# A nanobody at an acidic site on an immunity protein

One glutamate, set in a helix among other acidic residues, takes hydrogen bonds from three CDR3 residues of the starting nanobody. It belongs to the target, an Immunity protein 35 domain-containing protein from Bacteroidota. All structures and outcomes here are computed, so experiments could tell a different story.

Target sequence: MINIEQAKELVEGELKELEKRATRRLKIMESETIEFKFGWIFFYQSEEFVVTGNEDKMVGGNAPIIVDKFNSTVHITGTRRNEDFYLEKYCELRDNIDKFNEAIG

Starting nanobody: QVQLVESGGGLVQAGGSLRLSCAASGIVYIPNTMAWYRQDPGKQRALVARITSGGSTNYDDSVKGRFTISRDNAKNTVHLQMNSLKPEDTAVYYCNAKGGPNSPDYWGQGTQVTVSS

Numbering runs sequentially along each chain, without an antibody scheme. Mutations are always in the nanobody, and each variant is compared with the parent, the best design so far.

## The CDR1 tyrosine

Y29 packs against target I34, F36, D84 and L87 and hydrogen-bonds to D84, while N32 grazes the target from S31 to I34. Is Y29F with N32T predicted to bind better or worse than the parent?

Result: Far worse, with no reliable pose. Phenylalanine keeps the ring but lacks the hydroxyl, which may matter, though N32T could also be responsible.

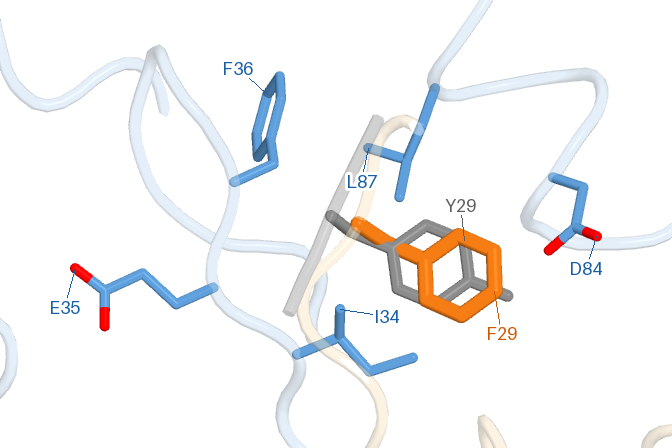
Y29F laid onto the parent's pose near I34, F36, D84 and L87, with the old side chain gray, the new one orange and target residues blue. The close-ups each come from a single predicted structure, whose polar contacts are dashed; the description keeps to bonds found in a majority of the models.

The backbone of G100, in CDR3, hydrogen-bonds to target E83. Is G100D, together with Y29T at the packed tyrosine, expected to enhance affinity, reduce it or leave it unchanged?

Result: Predicted affinity falls sharply, and no dependable complex forms. Threonine probably covers too little of the hydrophobic patch, and aspartate may be repelled by E83.

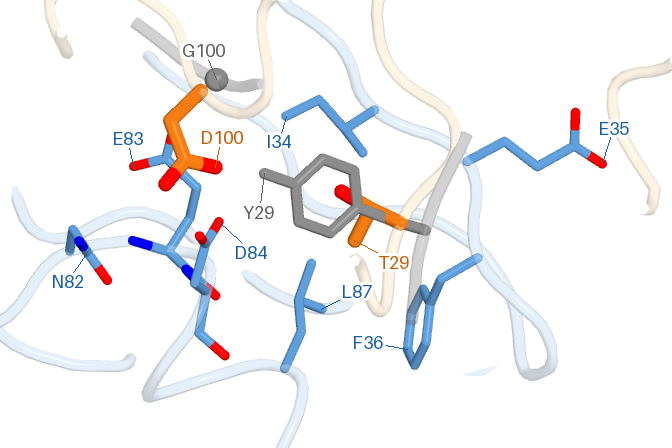
Y29T and G100D laid onto the parent's pose near target I34, F36, E83 and D84.

Both Y29 and CDR3's Y106 hydrogen-bond to target D84. Does modelled binding go up, go down or stay flat with Y29N and Y106K?

Result: Far down, with no trustworthy placement. Lysine could in principle pair with D84, so losing the ring at 29 seems the likelier cause.

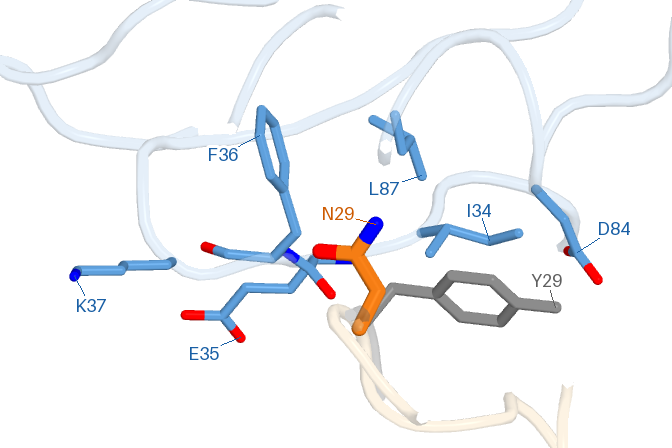
Y29N laid onto the parent's pose near target I34, F36, D84 and L87.

Y29F returns, now with N32H at the lightly touching asparagine. Is this pair deleterious to predicted binding?

Result: Yes, severely, and the pose is uncertain. Two losses with Y29F cast suspicion on removing the hydroxyl, but both variants also replace N32.

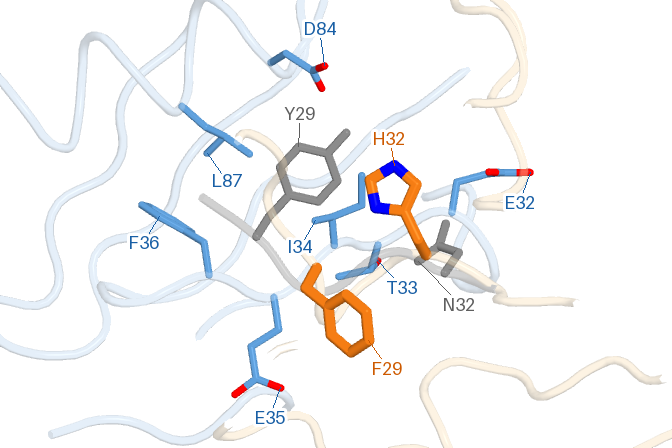
Y29F and N32H laid onto the parent's pose near target E32, I34, F36 and D84.

## The CDR3 loop

P101 rests on target E32 and F43. N102 packs against target N82, and its backbone bonds to E83. Should P101L with N102Y bind better or worse?

Result: Better, by prediction, and this variant becomes the parent. L101 keeps the proline's contacts, reaches M29 and adds a backbone bond to E83. Y102 retains the asparagine's contacts and also packs on F43, while binder N32 gains a bond to the target's T33 backbone. Fuller coverage of a hydrophobic patch plausibly helps.

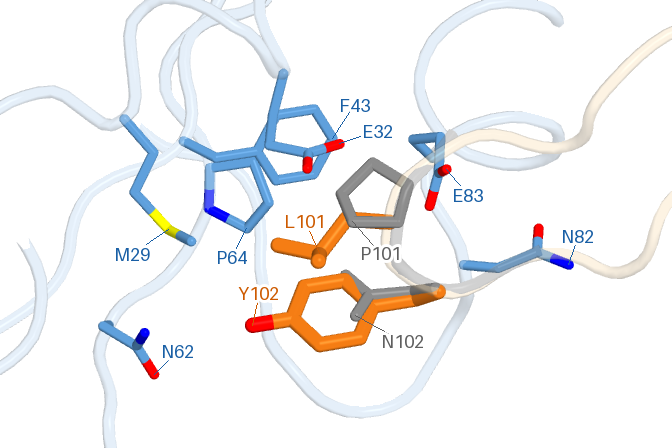
P101L and N102Y beside target M29, E32, F43, N82 and E83.

In this parent, S103 hydrogen-bonds to target E83 and Y106 to D84. How would you classify the predicted effect of S103T with Y106R on affinity?

Result: Affinity-reducing in the model, so the parent stays. T103 keeps the E83 bond and packs against E83 and D84, and R106 forms a salt bridge with D84. However, binder Y29 loses both its bond and its packing with D84, which may outweigh those gains.

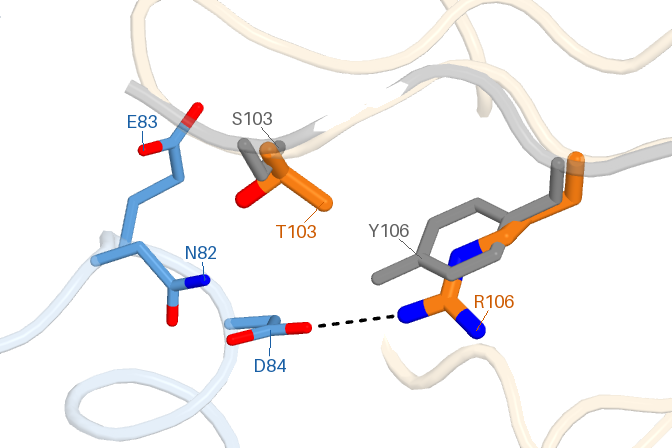
S103T and Y106R beside target N82, E83 and D84.

L101 touches target M29, E32 and F43 and bonds to E83, while Y106 bonds to D84. Is computed binding up, down or flat after L101P with Y106R?

Result: Up, and both mutations carry forward. The restored proline touches only E32 and F43, R106 makes its salt bridge with D84, and binder N32 shifts its bond from the T33 backbone to that of E32. Y29 keeps its hold on D84 this time. The charge pair may help, as may proline's rigidity. Leucine proves dispensable, which suggests that Y102 contributed to the earlier gain.

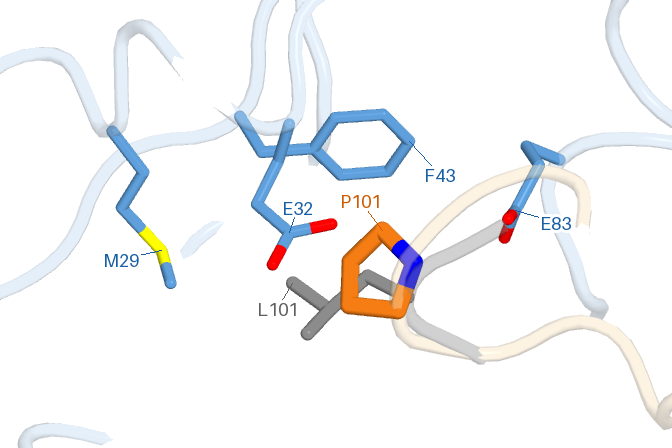
L101P beside target M29, E32, F43 and E83.

## Where CDR1 and CDR3 meet the helix

G26 in CDR1 brushes target E88, and G100 bonds to E83. S103 now packs on E83, bonds to it through backbone and side chain, and also bonds to D84. Are G26P, G100P and S103A together expected to harm binding?

Result: Yes, greatly, and no convincing pose emerges. Proline has no backbone NH to offer E83 and alanine has no hydroxyl, so this set probably dismantles the bonding there.

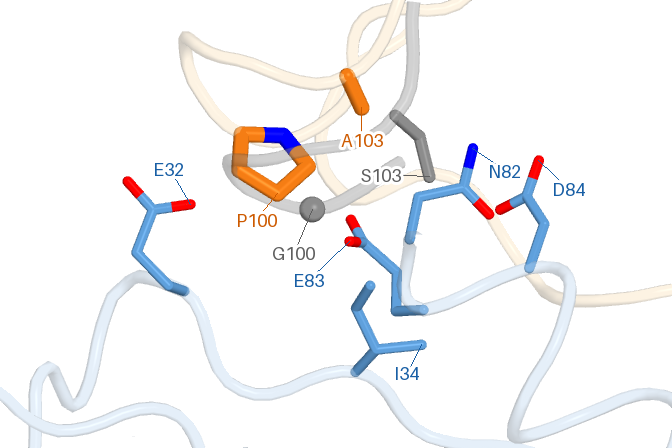
S103A and G100P laid onto the parent's pose near target N82, E83 and D84.

V28 lies against the target helix at L87 and E88, and G99 in CDR3 just reaches I34 and E83. Does V28L with G99W make a better or worse predicted binder?

Result: Far worse, without a credible complex. Both residues grow, and there may be no room for tryptophan in particular.

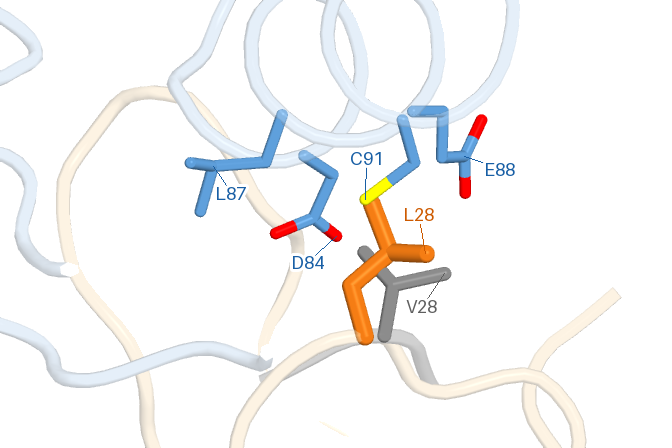
V28L laid onto the parent's pose near target L87, E88 and C91.

Y29 still spans target I34, F36, D84 and L87, and G100 still bonds to E83. Would Y29R with G100D enhance, reduce or preserve modelled affinity?

Result: Modelled affinity is greatly reduced, and the nanobody finds no settled position. Arginine suits an acidic surface but is probably a poor substitute for a ring on this patch, and D100 again puts like charges together.

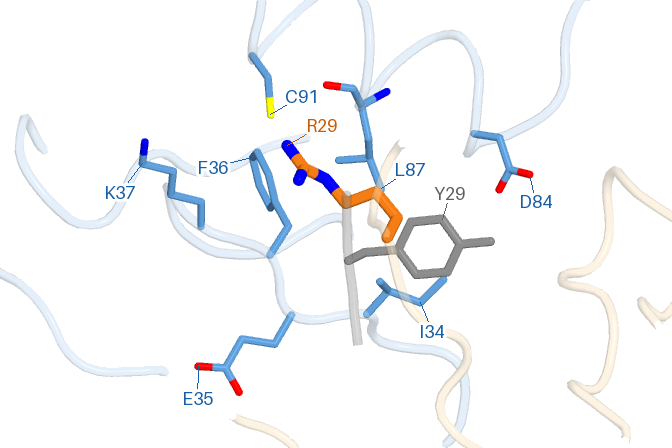
Y29R laid onto the parent's pose near target I34, F36, D84 and L87.

G99 makes only glancing contact, whereas S103 bonds to target E83 and D84. Which way does predicted binding move with G99S and S103P?

Result: Steeply down, with no reliable pose. Proline removes both hydrogen-bond donors at 103, and position 99 may need glycine's flexibility.

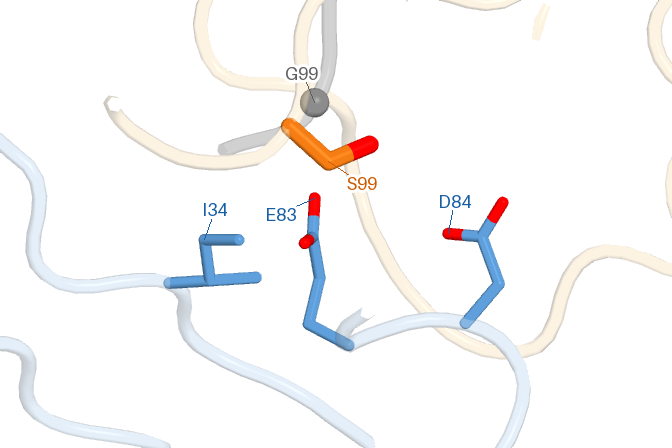
G99S near target I34, E83 and D84.

N32 bonds to the target's E32 backbone, G100 bonds to E83, and Y29 covers its hydrophobic patch. Is the combination of Y29K, N32K and G100N deleterious in the model?

Result: Yes, strongly, and the binding mode is unresolved. Extra positive charge apparently cannot make up for changing three residues that each hydrogen-bond to the target.

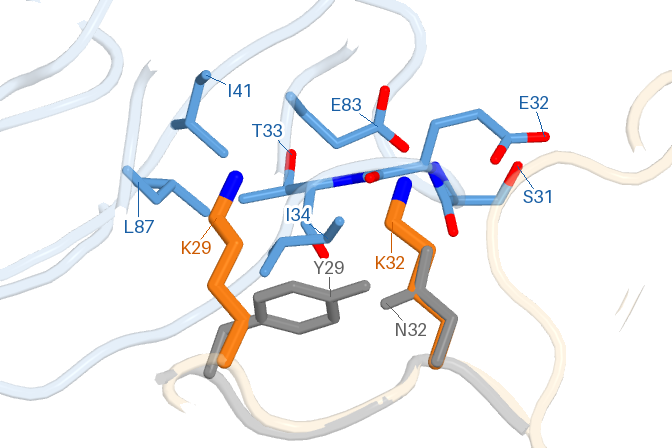
Y29K and N32K laid onto the parent's pose near target E32, I34, E83 and L87.

V28 packs on target L87 and E88, P101 on E32 and F43, and S103 bonds to E83 and D84. Is a variant with V28F, P101F and S103N expected to bind better or worse?

Result: Far worse, with no dependable placement. Position 101 accepts leucine, but two new rings and a larger residue at 103 may crowd the interface.

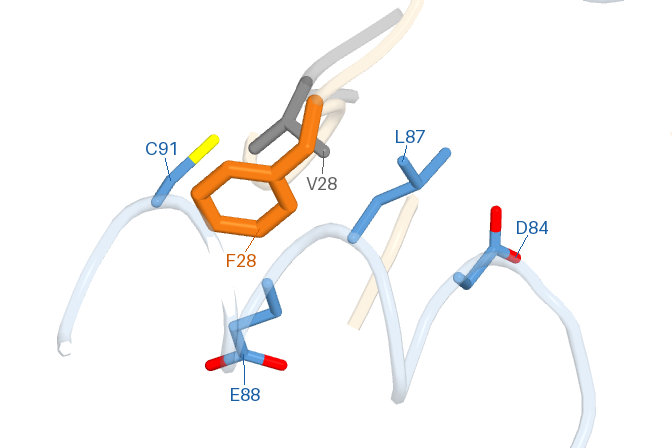
V28F near target D84, L87, E88 and C91.

## CDR1 and the neighbouring loops

I30 packs against target E35, and their backbones share a hydrogen bond. G99 skims I34 and E83. Which category fits I30V with G99Q: predicted affinity enhanced, reduced or unchanged?

Result: Predicted affinity is much reduced, and the pose is uncertain. Valine is a modest change that could keep the backbone bond, so suspicion falls more on replacing the glycine.

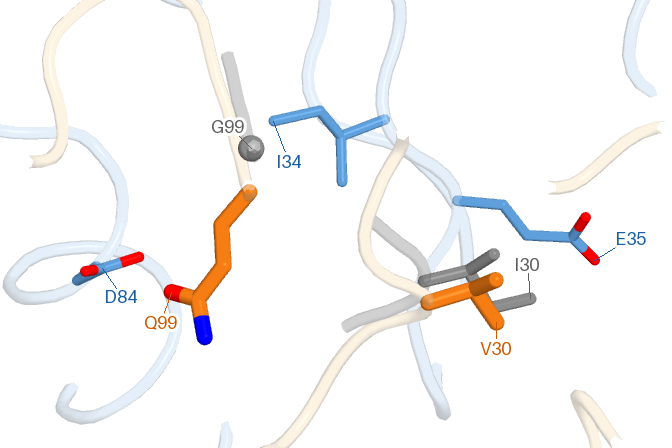
I30V and G99Q near target I34, E35 and D84.

V28 touches target L87 and E88, while Y102 packs on F43 and N82 and bonds through its backbone to E83. Up, down or flat for computed binding after V28P and Y102I?

Result: Far down, with no convincing complex. Proline may distort CDR1, and branched isoleucine may fit poorly where both asparagine and tyrosine are accepted.

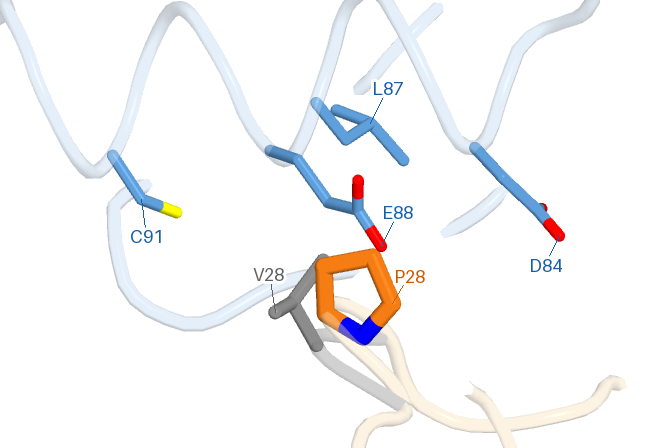
V28P near target D84, L87, E88 and C91.

G26 grazes target E88, S53 in CDR2 has no lasting contact, and S103 bonds to E83 and D84. Are G26S, S53K and S103T together deleterious to predicted binding?

Result: No, they are advantageous, and this variant becomes the parent. S26 still only grazes E88, K53 forms a salt bridge with target E35, and T103 packs on N82 and E83, keeping one bond to E83. Elsewhere, binder K98 pairs with target E32, Y102 bonds to Q45, and N32's bond returns to the T33 backbone.

As in the earlier S103T variant, Y29 loses its contacts with D84, so that loss is not always decisive. The new salt bridges plausibly compensate, though no mutation can be credited alone.

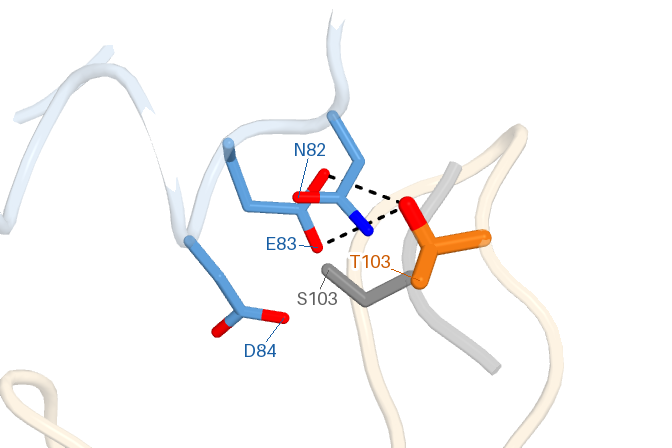
S103T beside target N82, E83 and D84.

N32 now bonds to the target's T33 backbone, CDR3's K98 pairs with E32, and G99 lightly touches I34 and E83. Is predicted binding better or worse with N32Q, K98H and G99W?

Result: Far worse, with no trustworthy pose. Histidine is mostly uncharged and probably gives up the salt bridge, glutamine may overreach the backbone, and tryptophan again replaces the glycine.

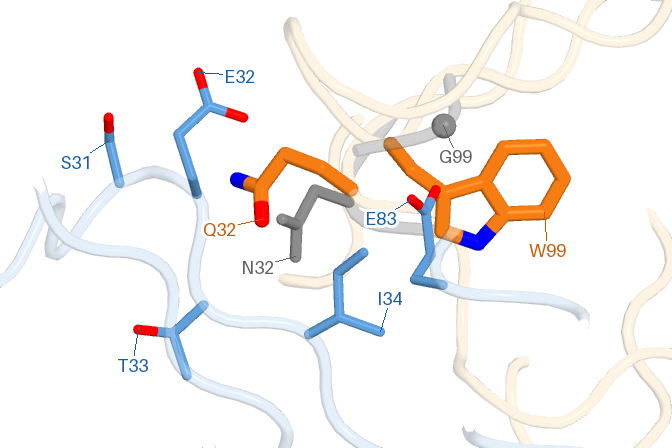
G99W and N32Q laid onto the parent's pose near target E32, T33, I34 and E83.

P101 packs on target M29, E32 and F43, T103 packs on N82 and E83 and bonds to E83, and N32 bonds to T33. How would you classify the expected effect of N32Q, P101N and T103Y on affinity?

Result: Strongly affinity-reducing in the model, which finds no reliable complex. Asparagine probably suits the hydrophobic patch poorly, and tyrosine may be too large beside E83.

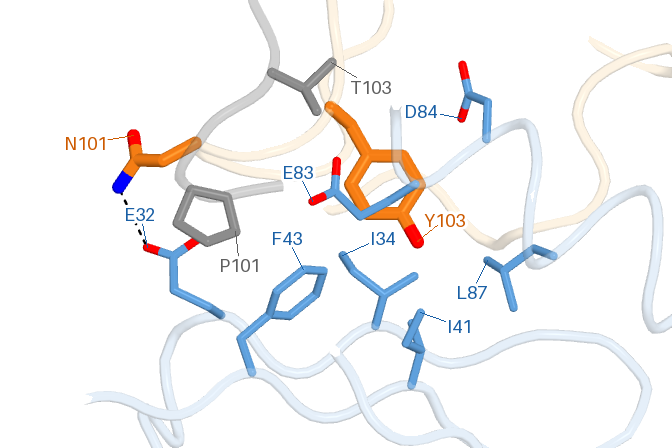
T103Y and P101N laid onto the parent's pose near target E32, F43, E83 and D84.

## What this target favors

The best design carries G26S, S53K, N102Y, S103T and Y106R. It is predicted to bind far better than the starting nanobody, with a confidently modelled interface.

Final sequence: QVQLVESGGGLVQAGGSLRLSCAASSIVYIPNTMAWYRQDPGKQRALVARITKGGSTNYDDSVKGRFTISRDNAKNTVHLQMNSLKPEDTAVYYCNAKGGPYTPDRWGQGTQVTVSS

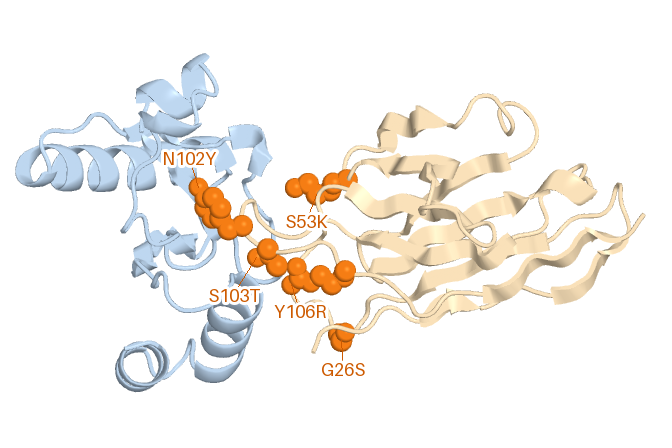
The whole final complex, with the target pale blue, the binder pale orange and side chains that differ from the start shown as orange spheres.

The predictions favor positive side chains that meet the target's acids: binder K53 at E35, K98 at E32 and R106 at D84. They also favor hydrophobic contact, with V28 at target L87, Y29 across I34, F36 and L87, and proline or leucine at 101 against M29 and F43. Tyrosine suits 102, where it can reach F43 or Q45.

Hydrogen bonds hold the loops in register. Binder I30 and N32 bond to the target backbone, while the G100 backbone and a small hydroxyl side chain at 103 engage E83.

The predictions argue against replacing Y29, N32, G99 or G100, changing V28, or putting anything other than serine or threonine at 103. Every such variant loses heavily in the model, but each carries several mutations, so these cautions are inferences about the individual positions.